Q: A tyrosine sits on a strand of the target, near a second tyrosine, a histidine and an isoleucine. That site belongs to an HmuY family protein from Mucilaginibacter, possibly just one domain of it, and the binder is an antibody Fv.

The target sequence is: MKSYIKNATGSLCLTLGLLLFANGALKAQDVKVVKDLQAISKVYFSIDKGTVVTGADTASANWDIAIQRTNILVNSGTSGKGITTAQLLKDTSFDKVTAAPADGYIEDSAEAKAVPPGTGKGWYLYDMTNHTINPAPGRVIVVKTASGKYAKVEILSYYKNGDGDPSHYTFRYAFINKAN

The starting Fv is: VH: DVQLQESGPSLVKPSQTLSLTCSVTGDTYLVYGWSWIRKFPGNRLEYMGYVLDDGTTLYNPSLKSRISITRDTSKNQYYLDLNSVTTEDTATYYCANNKYDYWGQGTLVTVSA VL: DIVLTQSPATLSVTPGNSVSLSCRASQSVSNYLHWYQQKSHESPRLLIKYASTLESGIPSRFSGSGSGTDFTLSINSVETEDFGMYFCQQLGSFPATFGGGTKLEIK

Here is the predicted structure of the unmutated complex.
Amino acid sequence: MKSYIKNATGSLCLTLGLLLFANGALKAQDVKVVKDLQAISKVYFSIDKGTVVTGADTASANWDIAIQRTNILVNSGTSGKGITTAQLLKDTSFDKVTAAPADGYIEDSAEAKAVPPGTGKGWYLYDMTNHTINPAPGRVIVVKTASGKYAKVEILSYYKNGDGDPSHYTFRYAFINKAN
Amino acid sequence: DVQLQESGPSLVKPSQTLSLTCSVTGDTYLVYGWSWIRKFPGNRLEYMGYVLDDGTTLYNPSLKSRISITRDTSKNQYYLDLNSVTTEDTATYYCANNKYDYWGQGTLVTVSA
Amino acid sequence: DIVLTQSPATLSVTPGNSVSLSCRASQSVSNYLHWYQQKSHESPRLLIKYASTLESGIPSRFSGSGSGTDFTLSINSVETEDFGMYFCQQLGSFPATFGGGTKLEIK
């Protein structure tokens, strides 16, 4: 039983089958980038809608994160009326986070924020030599949004155009499926 | 554009605590951290320490047991407490941002019996 | 602590002439060195940041050079408003430290 099957037919069928499933699994994550979002005053953002929230909607469940200077808040607990929760992942990368963790999401409280404030504790490091705020390496925020979707978020810059005025966030996000 | 102004007593007795306030107005978002620097008679400048907006502090080891720097970000005020002062603490005290492009006018504090 | 030695202690100059002020660090501070001017009864004024970057609003007759341990502040064609004290400050190692200053005075 040393047929020609293992050299041609078997390999091609498995390769084609894997490519079809891999193509479905390799469907590009639709990565959104928000550039230079001014956060001098508190700004409210809906990840679900992909836009800034203004006016009466800022007092509602219709936003996911609020940003002011170095602080990132979620719309729940002490920070808002919504149900948005999040967690901070460390020692990883945006691309490596392919599924949202099954648990570990918290709302903002007086005792703990979902994105902890402070240099080294949350999304940023303060550089003592050049006095800049920089994204801490390996930090990814996973947000369970108002609609129950999961999004991974990475802060890319705190400065307008990368080196201009502070409190101008550039960040990227993509929706991901919950892990089993 | 940021403006800084130091305030507090100009005379403090030995062994007391020297307490100063830095009041900040204008575009305060330009600054994340605040430093205290003092200038002794004879033009010697000494960096004392800083506080960041998140409350993180770092102090010159020469002052570590005597110095406390705190803040109230809702008031845009930053505070220096220097305990157990002696006449050698007589100096002009400045607050500045951590990039040193904004300074207060300075306040002379004399430590004398 | 990193010691900064400024020289000369006093520099007398006639307006219109050019001068250079020296700051020497006891160990390398890379380019983390600032220059300040301080006139009588005023706070320090940042002139040069990171050894060679001119601060916004400072006249172009001021320039800085050097890296590591040897730094120079140059003033091309000194004006009467330039007289006063000049300090260097290193930010390469905590705590930040200052030089003893150079007094620039009219000849």
């Amino acid at each position: 039983m040393k047929s020609y099957i293992k050299n041609a037919t078997g390999s091609l069928c498995l390769t084609l089958g894997l490519l079809l499933f891999a193509n479905g699994a390799l469907k590009a994550q639709d990565v959104k980038v928000v550039k230079d979002l001014q956060a001098i005053s508190k700004v409210y953002f809906s990840i679900d809608k992909g836009t800034v929230v203004t006016g009466a909607d800022t007092a509602s469940a219709n936003w996911d994160i609020a940003i002011q200077r170095t602080n990132i808040l979620v719309n729940s607990g002490t920070s808002g009326k919504g149900i948005t929760t999040a967690q901070l992942l460390k020692d990883t990368s945006f691309d490596k986070v392919t599924a949202a963790p099954a648990d570990g999401y918290i709302e903002d409280s007086a005792e703990a924020k979902a994105v902890p404030p402070g240099t080294g504790k949350g999304w940023y490091l303060y550089d003592m030599t050049n006095h800049t705020i920089n994204p801490a390496p390996g930090r990814v925020i996973v947000v369970k949004t108002a609609s129950g979707k999961y999004a991974k978020v990475e802060i890319l810059s705190y400065y307008k155009n990368g080196d201009g005025d502070p409190s101008h966030y550039t960040f990227r996000y993509a929706f991901i499926n919950k892990a089993n | 554009d940021v403006q800084l102004q130091e305030s507090g007593p100009s005379l403090v007795k030995p062994s007391q605590t020297l307490s100063l306030t830095c009041s900040v107005t204008g575009d305060t978002y330009l600054v994340y951290g605040w430093s205290w620097i003092r200038k002794f008679p004879g033009n010697r400048l000494e960096y004392m320490g800083y506080v960041l907006d998140d409350g993180t502090t770092l102090y010159n080891p020469s002052l570590k047991s005597r110095i406390s720097i705190t803040r109230d970000t809702s008031k845009n005020q930053y505070y220096l407490d220097l305990n157990s002062v002696t006449t050698e603490d007589t100096a002009t005290y400045y607050c500045a941002n951590n990039k040193y492009d904004y300074w207060g006018q300075g306040t002379l504090v004399t430590v004398s019996a | 602590d990193i010691v900064l030695t400024q020289s000369p202690a006093t520099l007398s100059v006639t307006p219109g002439n050019s001068v250079s002020l020296s700051c020497r660090a006891s160990q390398s501070v890379s380019n983390y060195l600032h220059w300040y001017q301080q006139k009588s009864h005023e706070s320090p004024r940042l002139l040069i940041k990171y050894a060679s970057t001119l601060e916004s609003g400072i006249p172009s007759r001021f320039s800085g050079s050097g890296s590591g341990t040897d730094f120079t502040l140059s003033i091309n064609s000194v004006e009467t408003e330039d007289f006063g004290m000049y300090f260097c400050q290193q930010l390469g190692s905590f705590p930040a430290t200052f030089g003893g200053g150079t007094k620039l005075e009219i000849k």

How should I read what follows?

A: Every structure and binding effect here is computed, and none is measured. H: and L: mark the antibody's heavy and light chains, each numbered sequentially, and unprefixed residues are the target's. Each mutant is compared with the baseline, the best design so far.

Q: In CDR-H1, H:Tyr32 packs against Thr70, Tyr124, Tyr126 and Ile133 and hydrogen-bonds to Tyr124. Is binding impaired by H:Y32L?

A: No, it's predicted to be preserved, and the baseline stays. Leucine touches Tyr126, Thr132 and Ile133, and the pose shifts. H:Tyr29 and H:Leu30 leave Pro166, while H:Tyr50 reaches Tyr126, H:Leu58 reaches Met128, and H:Asp54 hydrogen-bonds to Tyr124. These gains may offset the losses.

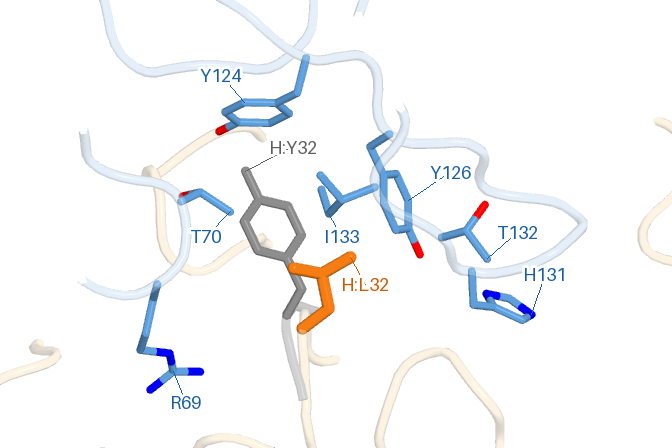
H:Y32L near Thr70, Tyr124, Tyr126 and Ile133, with the old side chain gray, the new one orange and target residues blue. Dashes in these pictures mark polar contacts in a single prediction; the discussion ignores those that don't recur across predictions.

Q: H:Leu52, in CDR-H2, rests on Tyr126. Does the H:L52F mutant bind less well than the baseline?

A: Yes, far less well in the prediction. No reliable pose emerges, so there are no contacts to interpret. A rigid ring may not fit where the smaller leucine does.

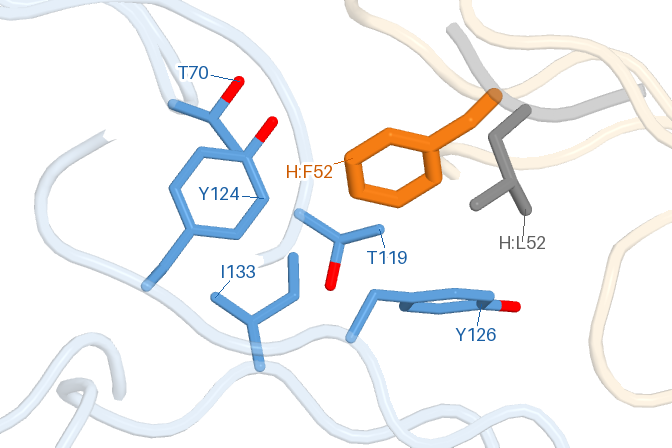
H:L52F with Tyr124, Tyr126 and Ile133.

Q: L:Tyr32, in CDR-L1, lies against Thr129. Does L:Y32H cost us any binding?

A: No cost is predicted, but no gain either. Histidine also lies against Thr129, so a smaller, more polar ring seems adequate for this loop contact.

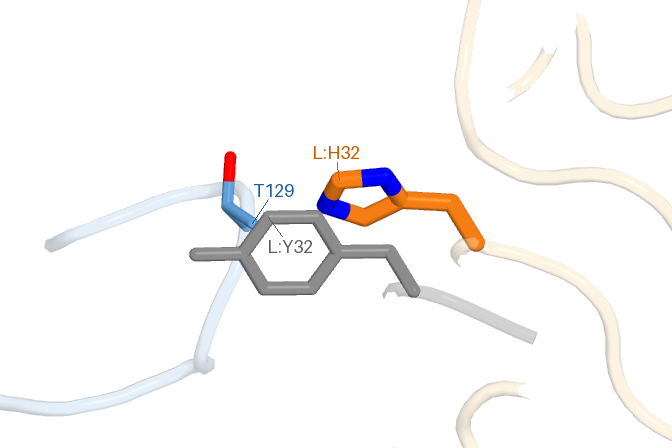
L:Y32H beside Thr129.

Q: Back to H:Leu52 and its contact with Tyr126. True or false: H:L52Y strengthens binding.

A: False; predicted binding gets much weaker, again without a trustworthy pose. Both aromatic replacements fare badly, with or without a hydroxyl, which suggests the trouble is the ring's size or shape.

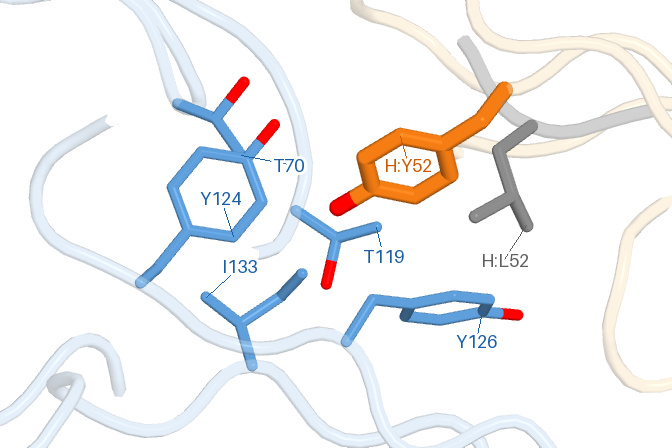
H:L52Y with Tyr124, Tyr126 and Ile133.

Q: H:Leu30, in CDR-H1, touches Pro166. How does H:L30M affect recognition of the target?

A: Modelled recognition looks essentially the same. Methionine keeps the Pro166 contact, and its longer, flexible chain finds no new partner.

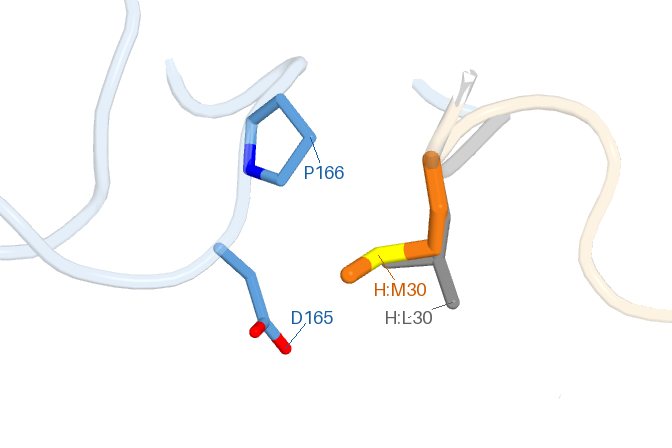
H:L30M near Asp165 and Pro166.

Q: H:Asp53, in CDR-H2, forms a salt bridge with Arg69. Is H:D53G expected to keep, gain or lose binding?

A: It's likely to lose binding. Glycine makes no lasting contact with the target. Removing the negative charge opposite Arg69 is a plausible cause, though glycine could also loosen the loop.

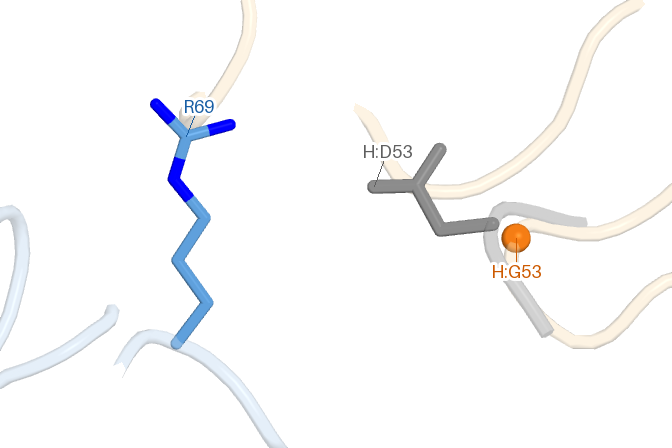
H:D53G and Arg69.

Q: H:Tyr29, in CDR-H1, packs against Ile40, Arg69 and Pro166. Is binding impaired by H:Y29V?

A: Yes, it's predicted to be impaired. Valine retains Ile40 and Pro166 but loses Arg69. Aromatic rings pack well against arginine, and valine is probably too short to span all three residues.

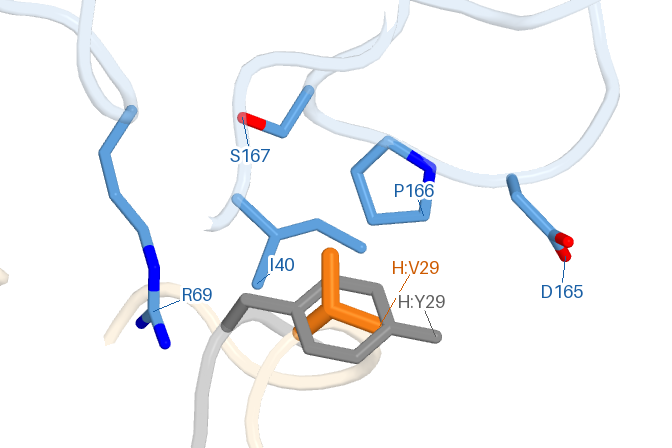
H:Y29V among Ile40, Arg69, Asp165 and Pro166.

Q: L:Leu91, in CDR-L3, has no consistent contact with the target. Does the L:L91N mutant bind less well than the baseline?

A: No, it's predicted to bind better, and it becomes the baseline. Asparagine hydrogen-bonds to the Thr129 backbone and to His131. Its amide can both donate and accept hydrogen bonds, so it probably satisfies polar groups that leucine cannot.

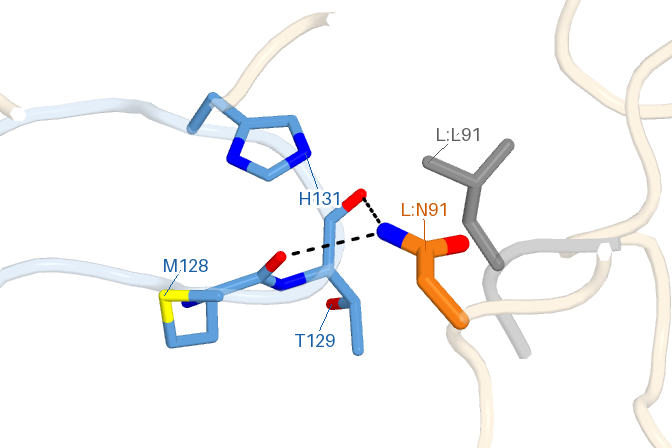
L:L91N with Met128, Thr129 and His131.

Q: With L:Asn91 in place, H:Leu30 still touches Pro166. Does H:L30N cost us anything?

A: No; computed binding holds, and the baseline is unchanged. Asparagine touches Pro166 too. Elsewhere, H:Tyr29 meets Asp165, H:Tyr50 meets Tyr126, and the H:Asp53 salt bridge to Arg69 reappears, so that bridge isn't constant across models. With leucine, methionine and asparagine all serving, this position seems undemanding.

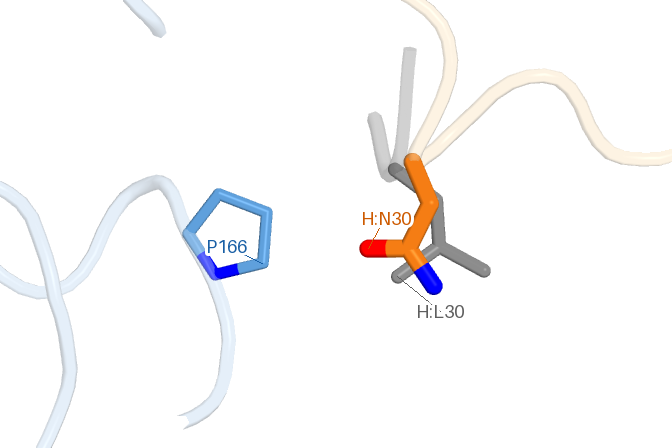
H:L30N beside Pro166.

Q: Return to L:Tyr32, which lies against Thr129. True or false: L:Y32L strengthens binding.

A: False; predicted binding is essentially unchanged. Leucine maintains the Thr129 contact, as histidine does, so an aromatic ring appears unnecessary here.

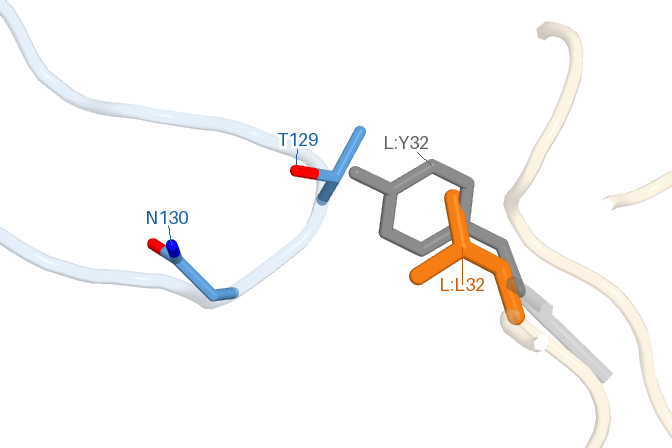
L:Y32L near Thr129 and Asn130.

Q: In CDR-H3, H:Asn98 hydrogen-bonds to Tyr126 and, through its own backbone, to His131. What does H:N98D do to recognition?

A: It looks much the same in the model. Aspartate keeps both bonds and also packs against Tyr126. It is close to asparagine in shape and can accept a bond from a tyrosine hydroxyl, which may explain the easy exchange.

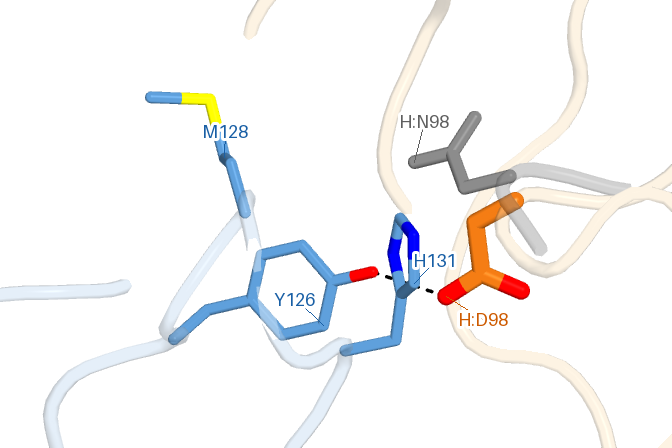
H:N98D with Tyr126, Met128 and His131.

Q: L:Tyr50, in CDR-L2, hydrogen-bonds to the backbone of Thr129 and Asn130. Should L:Y50V keep, gain or lose binding?

A: It's expected to keep it, though valine has no stable contact with the target. Those bonds may be worth little more than the bonds to water that replace them. The baseline retains tyrosine.

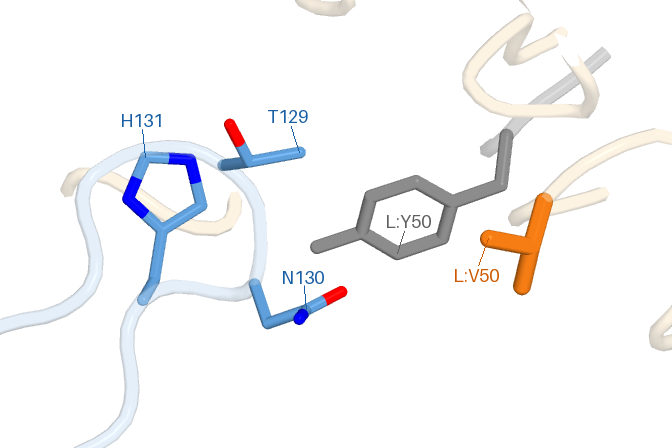
L:Y50V near Thr129, Asn130 and His131.

Q: On the heavy chain, H:Tyr50 in CDR-H2 packs against Met128. Is binding impaired by H:Y50W?

A: Not at all; it's predicted to be enhanced, and this mutant, which also carries L:L91N, becomes the baseline. Tryptophan packs against the same methionine, so the contacts alone don't explain the gain. Its broader ring may cover that nonpolar side chain more fully.

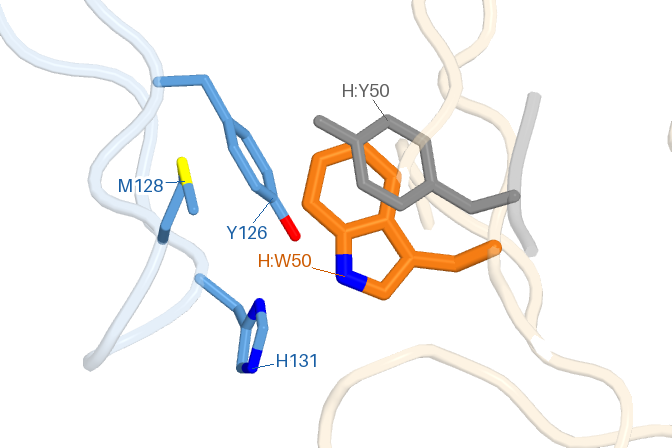
H:Y50W with Tyr126, Met128 and His131.

Q: H:Tyr32 still sits among Thr70, Tyr124, Tyr126 and Ile133, hydrogen-bonded to Tyr124. Does the H:Y32F mutant bind less well than the baseline?

A: No, it binds better in the prediction and is carried forward. Phenylalanine keeps all four packing partners without the hydrogen bond, and H:Tyr29 gains a hydrogen bond to Asp165. Burying the hydroxyl in this largely nonpolar patch may cost more than its bond repays. That fits leucine too, which lacks the hydroxyl but doesn't reproduce the ring's packing and only breaks even.

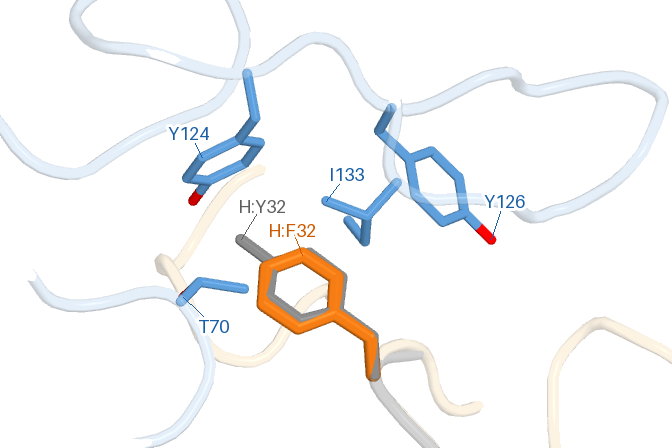
H:Y32F among Thr70, Tyr124, Tyr126 and Ile133.

Q: Which design is best overall?

A: The one combining L:L91N, H:Y50W and H:Y32F. It's predicted to bind far better than the starting Fv, with a confidently modelled interface.

Its sequence is: VH: DVQLQESGPSLVKPSQTLSLTCSVTGDTYLVFGWSWIRKFPGNRLEYMGWVLDDGTTLYNPSLKSRISITRDTSKNQYYLDLNSVTTEDTATYYCANNKYDYWGQGTLVTVSA VL: DIVLTQSPATLSVTPGNSVSLSCRASQSVSNYLHWYQQKSHESPRLLIKYASTLESGIPSRFSGSGSGTDFTLSINSVETEDFGMYFCQQNGSFPATFGGGTKLEIK

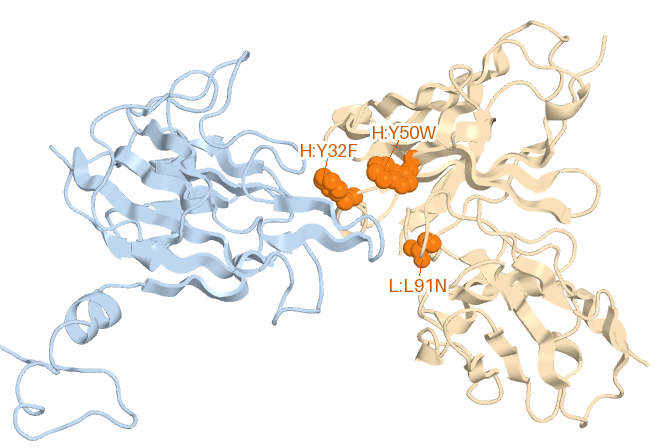
The whole final complex, with the target pale blue, the binder pale orange and side chains that differ from the start as orange spheres.

Q: What does this target want from a binder?

A: The predictions favor nonpolar packing on the strands and on Met128, with polar partners nearby. That means phenylalanine at H:32 against Tyr124, Tyr126 and Ile133, tryptophan at H:50 over Met128 and Tyr126, and leucine at H:52 on Tyr126. At H:29, they favor tyrosine spanning Ile40, Arg69 and Pro166.

Among polar contacts, they favor asparagine at L:91, whose bond to the Thr129 backbone persists in the final model, and accept asparagine or aspartate at H:98. Aspartate at H:53 is preferred to glycine, although the final model lacks its salt bridge. H:30, L:32 and L:50 tolerate the replacements tried, with no predicted gain. The changes to avoid are phenylalanine or tyrosine at H:52 above all, then valine at H:29 and glycine at H:53.